# Tuning a minibinder against a DUF35 protein

The target is a DUF35 domain-containing protein from Alphaproteobacteria.

Target sequence: MSATTIIDTAPLGALIRYTDGSPKPPARFTKKLAAWERSNGVGRLVKKEPPRAYPTWTAPASFTLHEGNFSSDGVILVTIMRSHSADSRLIFEVAEEPKPGQVLVLLDFGGNTELLHLAESIAAADLWIAREGYRNARLEIVGAEDGDRAGGADQAA

Starting binder: GKLSPEDRNLPSYWEIRKNVREIKDGGEFVKKGFILVYVDDDGDYYLEYEELEKKSDDYSEKDQKKAEKRAEKLIEKALDKILN

Folding the sequences together gives this model.
Amino acid sequence: MSATTIIDTAPLGALIRYTDGSPKPPARFTKKLAAWERSNGVGRLVKKEPPRAYPTWTAPASFTLHEGNFSSDGVILVTIMRSHSADSRLIFEVAEEPKPGQVLVLLDFGGNTELLHLAESIAAADLWIAREGYRNARLEIVGAEDGDRAGGADQAA
Amino acid sequence: GKLSPEDRNLPSYWEIRKNVREIKDGGEFVKKGFILVYVDDDGDYYLEYEELEKKSDDYSEKDQKKAEKRAEKLIEKALDKILN
Repeated sequence: MSATTIIDTAPLGALIRYTDGSPKPPARFTKKLAAWERSNGVGRLVKKEPPRAYPTWTAPASFTLHEGNFSSDGVILVTIMRSHSADSRLIFEVAEEPKPGQVLVLLDFGGNTELLHLAESIAAADLWIAREGYRNARLEIVGAEDGDRAGGADQAA
Repeated sequence: GKLSPEDRNLPSYWEIRKNVREIKDGGEFVKKGFILVYVDDDGDYYLEYEELEKKSDDYSEKDQKKAEKRAEKLIEKALDKILN
């Protein structure tokens, strides 16, 4: 599917594969392999951004995939993400969507909503938030209907 | 090399975030902000700092440069993983 289809239809927390269709280089060609991995990979959809106007041009809509972290003592120090614009010529696939009962840990940051973490339960989400030190993260339960406050135990911070 | 702020809108790019924390009374860490690095396919990059909570009266230009220097070592390691 196209980048535009991902932007329009894929939920935050979806696992997205991308490819240019080229074969993987042999591992001994580390620079060629790294270049190939820029167009062939997988990440979790954490952010979508609308088109953005700049003084001399307009940026197209985009989406961002989380691809990895560097952590120490169970705390994330560095997060690695890959952004793709609506103009991308790569081929995308939704490999997996968030499952009912999973919990989206969300942050409103820079004018956008971003997924920080996909947790298996509210308790796991709360623990993750406390460990990472976020004060303003909020929770959304996957598969909850509008107005369903996830069993009424969910509290705003 | 170094990119301009407008170059982050390339067809694709990496966003690398270094978490910036402060220690509260009682030893609890609180997420203060991010050092953000936008890297194109050639390895050229742009850096900025974003705050989650505005405590800008105590944050000097020297603090920004110190944070950027510390982040560069971690970011070089991340770029190695991504590009090499």

None of these binders has been made or assayed, so every structure and binding effect is a prediction.

## 1. Position 12

The first candidate substitutes S to A at position 12, in the binder's first strand, where serine hydrogen-bonds to target R82.

The mutant should bind about as well as the starting design, which remains our reference, the best design so far. Alanine only grazes target R82, S83 and H84, suggesting that the hydrogen bond is dispensable.

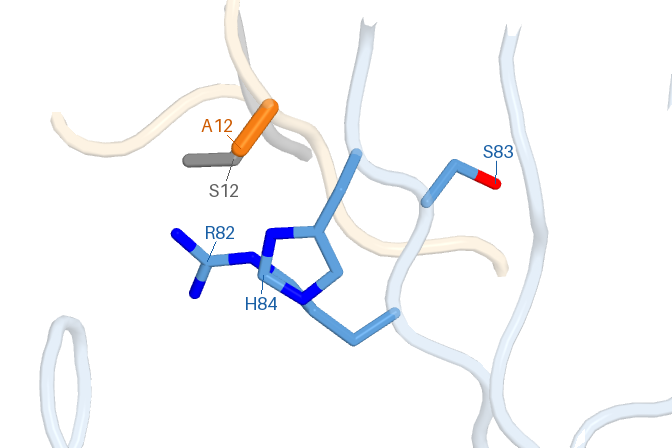
S to A at position 12, with the old side chain gray, the new one orange and target R82, S83 and H84 blue. Only one of the repeated predictions is pictured each time, with dashes for its possible hydrogen bonds; a bond that most other predictions lack is treated as absent in the text.

## 2. Positions 12, 19, 83 and 84

Next come S to M at position 12, N to G at 19, L to Y at 83 and N to I at 84. Binder N19 pairs its backbone with target L77, while the two terminal residues hardly reach the target.

When these substitutions are applied, binding should weaken, so the reference stays. No reliable bound arrangement emerges. Flexible glycine may loosen the strand, though its effect is not isolated.

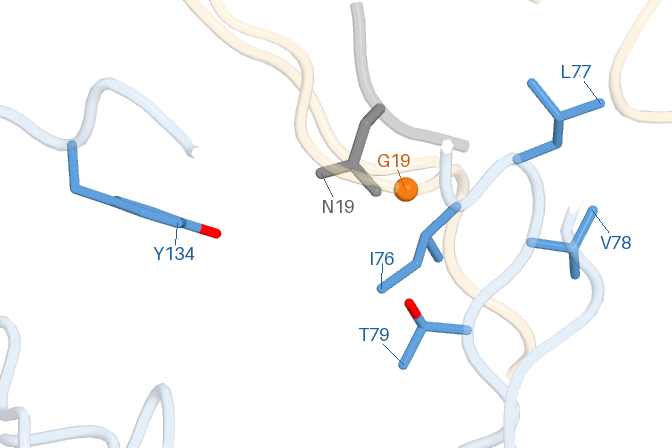
N to G at position 19, beside target I76, L77 and V78.

## 3. Positions 17, 19, 34 and 50

This candidate combines R to E at position 17, N to L at 19, F to H at 34 and E to G at 50. Binder R17 forms a salt bridge with target E114, and binder F34 and E50 rest against target F109.

With these substitutions, the modelled complex is less stable, and we discard them. The binder's placement is uncertain, possibly because the new glutamate repels target E114.

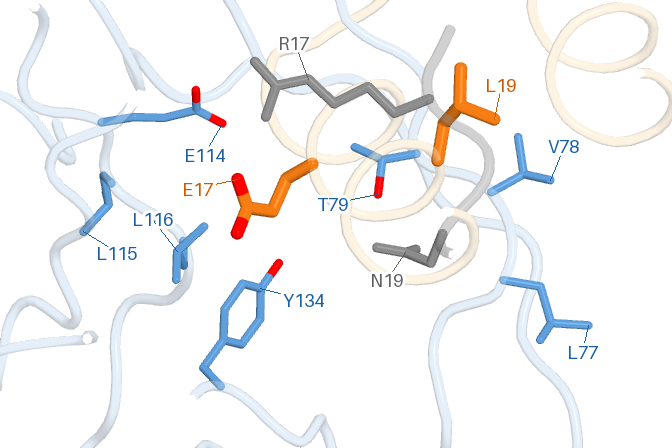
R to E at position 17 and N to L at 19, overlaid on the reference pose near target L77, T79 and E114.

## 4. Positions 12, 13, 17 and 82

Consider S to K at position 12, Y to F at 13, R to I at 17 and I to L at 82. Binder Y13 and R17 pair with the backbones of target S83 and T79, respectively.

It would seem that this set leaves predicted affinity lower, and the reference stands. No clear complex emerges; losing arginine's salt bridge may contribute.

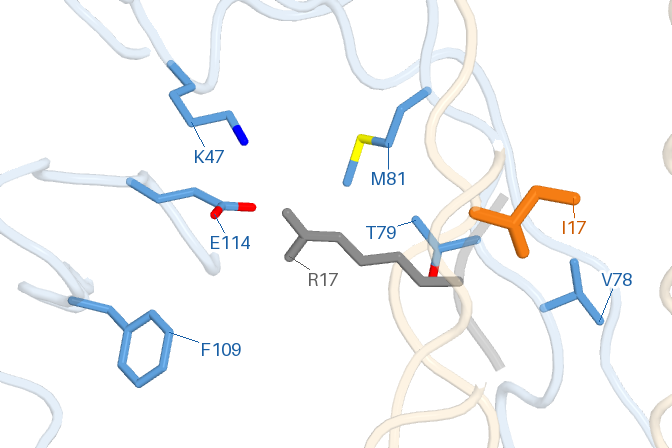
R to I at position 17, among target K47, M81 and E114.

## 5. Positions 16, 21, 34 and 50

Here we have I to N at position 16, R to F at 21, F to I at 34 and E to K at 50. Binder I16 and R21 only skim the target, whereas binder F34 meets target F109 and Y134.

Computation predicts weaker binding, so none is kept. Without a dependable structure, the cause remains open.

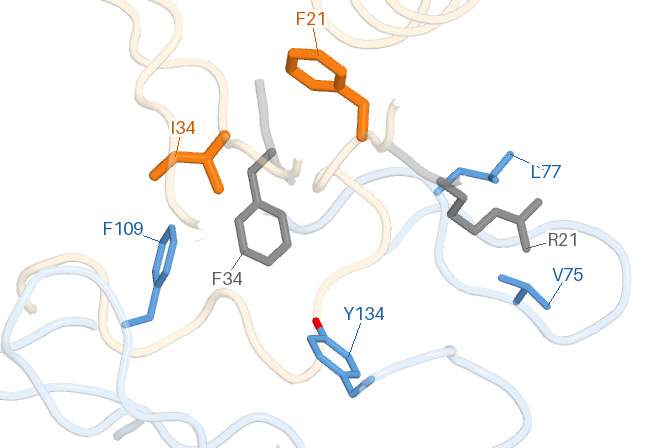
R to F at position 21 and F to I at 34, overlaid on the reference pose near target V75, L77, F109 and Y134.

## 6. Positions 13, 17, 34 and 83

The substitutions are Y to P at position 13, R to L at 17, F to L at 34 and L to F at 83. The first two lie where the binder's backbone pairs with a target strand.

This mutant should bind less avidly than the reference and is dropped. Its placement is unresolved. Proline lacks a backbone NH and could interrupt the pairing.

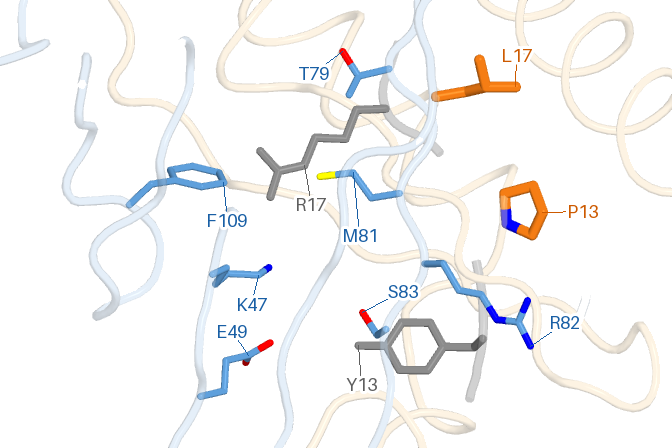
R to L at position 17 and Y to P at 13, overlaid on the reference pose along target T79, M81 and S83.

## 7. Positions 11, 14 and 55

Now take P to D at position 11, W to Y at 14 and K to Y at 55. Binder P11 shares a backbone hydrogen bond with target S85, and binder W14 lies against target I80 and R82. Binder K55, in a loop, has no lasting contact.

When these are applied, binding should strengthen, and this candidate becomes the reference. D11 adds a salt bridge to target R89, while Y14 rests on target R38 and R82 and hydrogen-bonds to the latter. The binder shifts, bringing its V39 onto target R38 and its K77 onto target F70, though its E15 loses a salt bridge to target K47. An acid and a polar aromatic plausibly suit this arginine-rich region, but the credit cannot be divided.

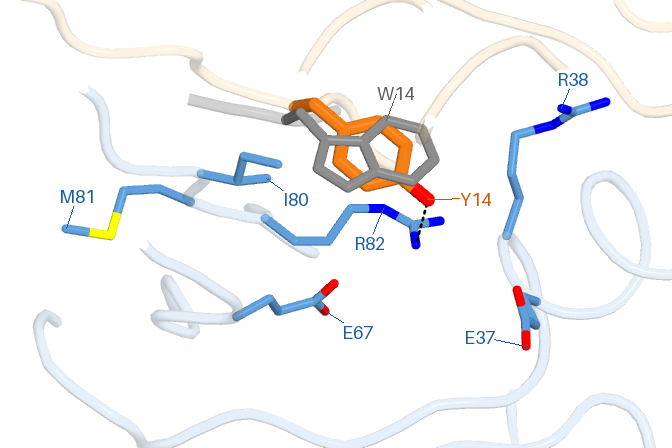
W to Y at position 14, beside target R38, I80 and R82.

## 8. Position 74

This candidate carries L to K at position 74, in the binder's helix. The leucine nestles among target F70, S71, L77 and V78.

Assuming the binder acquires this lysine, the complex is expected to be far less stable, so leucine stays. No convincing bound structure appears, probably because burying a charge in this largely hydrophobic patch is costly.

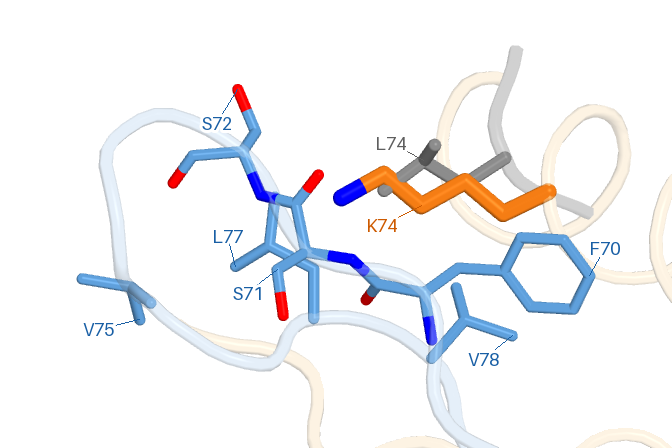
L to K at position 74, overlaid on the reference pose near target F70, L77 and V78.

## 9. Positions 11, 17, 74 and 82

Next are D to T at position 11, R to W at 17, L to V at 74 and I to L at 82. Binder D11 and R17 make salt bridges, while binder L74 and I82 cover target V78 and I80, respectively.

Predicted affinity appears much lower, and we keep the reference. The new contacts are unknown, but neither salt bridge can survive, which may explain part of the loss.

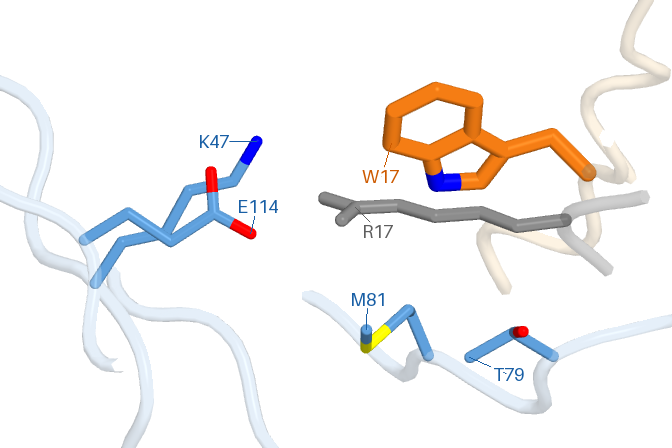
R to W at position 17, near target K47, M81 and E114.

## 10. Positions 11, 74, 75 and 84

This set comprises D to S at position 11, L to T at 74, I to V at 75 and N to F at 84. Binder L74 and I75 both press on target V78.

The calculation predicts weaker binding, so the set is discarded. S11 keeps its backbone bond but lacks the bridge to target R89. T74 retains only target V78, V75 loses steady contact, and the binder shifts. Smaller side chains probably cover the hydrophobic patch less well.

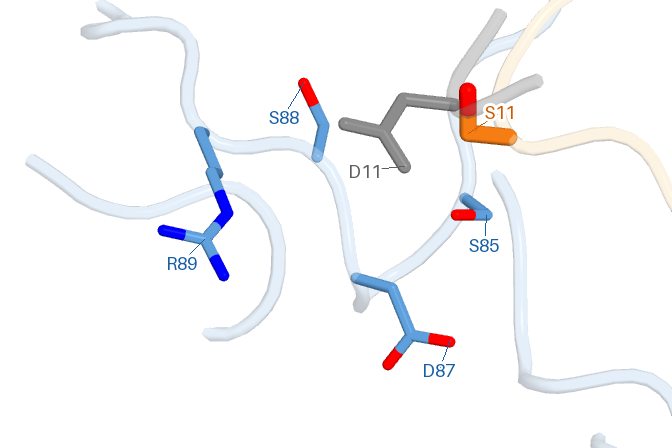
D to S at position 11, beside target S85, D87, S88 and R89.

## 11. Positions 14, 16, 17 and 77

Consider Y to S at position 14, I to V at 16, R to F at 17 and K to V at 77. Binder Y14, R17 and K77 engage target R82, E114 and F70, respectively.

The mutant should bind far less avidly than the reference, which stays. It cannot be placed reliably, perhaps because several contacts are disturbed at once.

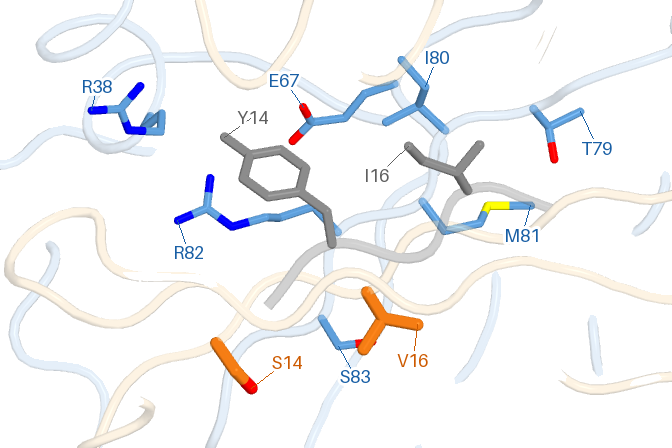
Y to S at position 14 and I to V at 16, overlaid on the reference pose near target R38, I80 and R82.

## 12. Position 77

The sole substitution is K to F at position 77, where lysine lies against target F70.

When it is applied, binding should weaken sharply, so lysine is retained. Pairing two aromatic rings sounds attractive, yet no trustworthy complex results. The site may need lysine's flexibility or charge.

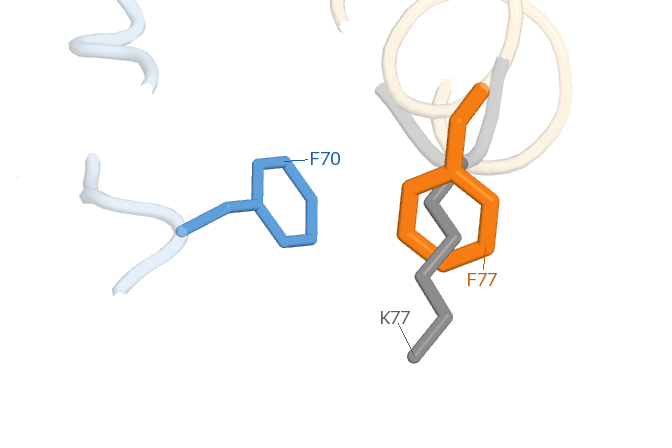
K to F at position 77, next to target F70.

## 13. Position 14

Now comes Y to Q at position 14, replacing the ring that meets target R38 and R82.

With glutamine, the modelled complex is much less stable, and tyrosine stays. No definite binding mode emerges. Glutamine can hydrogen-bond too, so the aromatic surface shared by tyrosine and the original tryptophan probably matters.

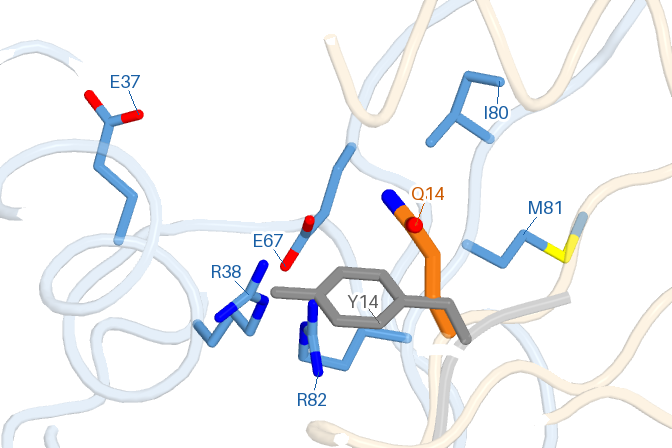
Y to Q at position 14, beside target R38, I80 and R82.

## 14. Position 21

This candidate has R to K at position 21, where arginine lightly brushes target V75, E132 and Y134.

It would seem that lysine leaves predicted affinity higher, and it enters the reference. It only grazes target L77, so the contacts do not explain the gain.

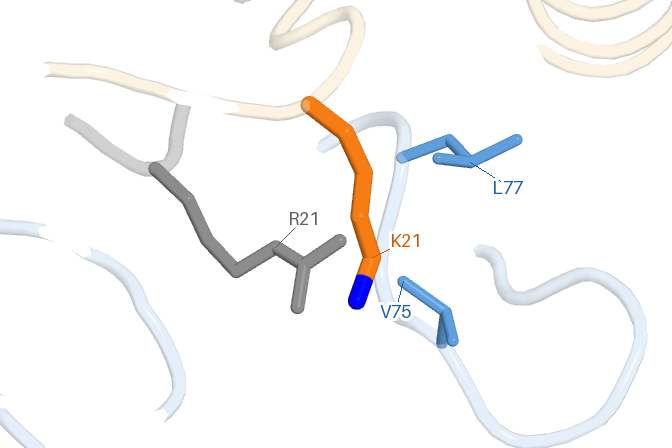
R to K at position 21, with the earlier binder overlaid on the new pose near target V75 and L77.

## 15. Positions 15, 17 and 29

Here we combine E to D at position 15, R to F at 17 and F to Y at 29. Binder E15 and R17 both contact target M81, while binder F29 has no consistent partner.

Computation predicts far weaker binding, and the reference holds. The geometry is unresolved. Losing R17 is again a suspect, although it has never been replaced alone.

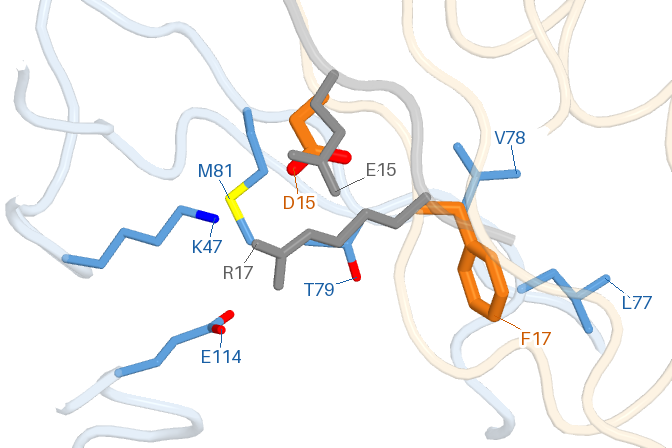
R to F at position 17 and E to D at 15, near target K47, M81 and E114.

## 16. Position 19

Take N to Y at position 19, whose backbone pairs with target L77.

This mutant should bind much less avidly than the reference and is set aside. With no credible bound structure, we have no contacts to explain why.

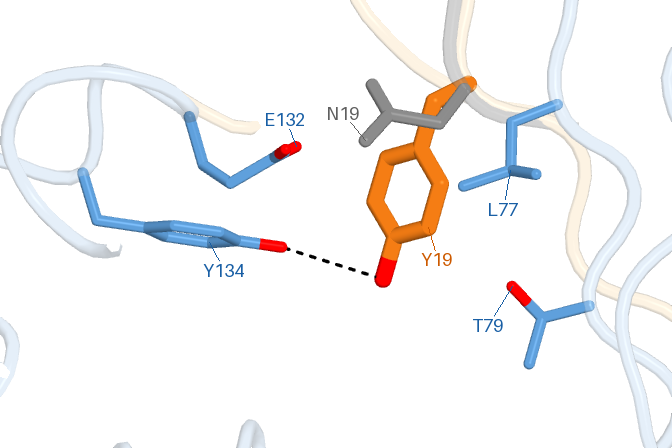
N to Y at position 19, beside target L77, T79 and Y134.

## 17. Positions 19, 21, 67 and 71

This candidate joins N to Y at position 19 with K to R at 21 and A to L at both 67 and 71. Binder K21 and the two helix alanines make little or no target contact.

When all four are applied, binding should strengthen greatly, giving a new reference. Y19 keeps the backbone pairing and lies on target L77 and T79. R21 extends the pairing to target V75 and hydrogen-bonds to the backbones of target G74 and R131. L71 settles against target I76, which L67 only brushes.

Alone, Y19 was predicted to hurt, and R21 previously trailed lysine. Their value therefore seems to depend on context, perhaps on the leucines supporting this end of the interface.

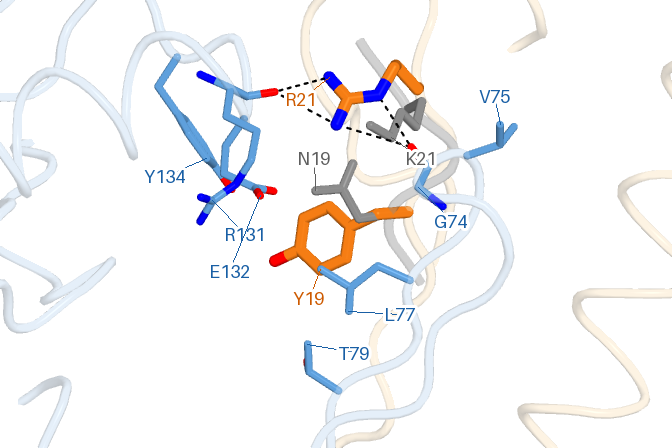
K to R at position 21 and N to Y at 19, near target G74, V75, L77, T79 and R131.

## What the target wants

Candidate 17 is the best predicted design overall. Relative to the start, it carries D11, Y14, Y19, Y55, L67 and L71, with position 21 back to arginine.

Final binder: GKLSPEDRNLDSYYEIRKYVREIKDGGEFVKKGFILVYVDDDGDYYLEYEELEKYSDDYSEKDQKKLEKRLEKLIEKALDKILN

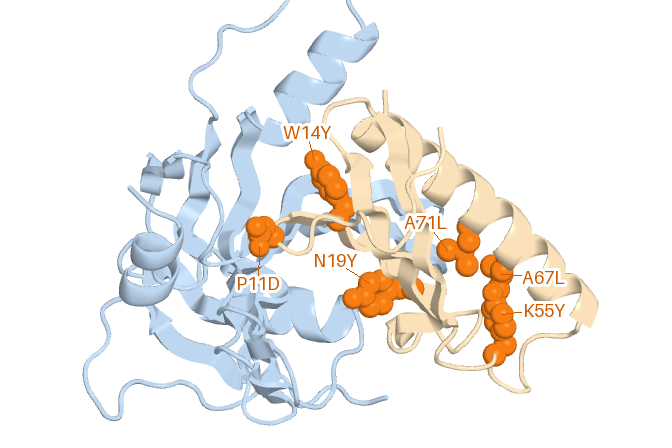
The final complex, with the target pale blue, the binder pale orange and side chains that differ from the start as orange spheres.

The predictions favor a binder whose positions 11 to 21 pair backbone to backbone with the target, from S85 to V75. Along this stretch they prefer an aromatic at 14, with tyrosine suiting target R38 and R82, and probably arginine at 17, opposite target E114. Aspartate at 11 is less certain, since its salt bridge is absent from the final model. Binder Y19 and R21 are favored as a set with L67 and L71.

On the binder's helix, the predictions favor hydrophobic side chains at 71, 74, 75, 78 and 82, covering target F70, I76, V78 and I80, with lysine at 77 alongside. They argue against lysine at 74, phenylalanine at 77, glutamine at 14 and tyrosine alone at 19. More tentatively, they disfavor shrinking positions 74 and 75 or placing glycine or proline within the pairing strand.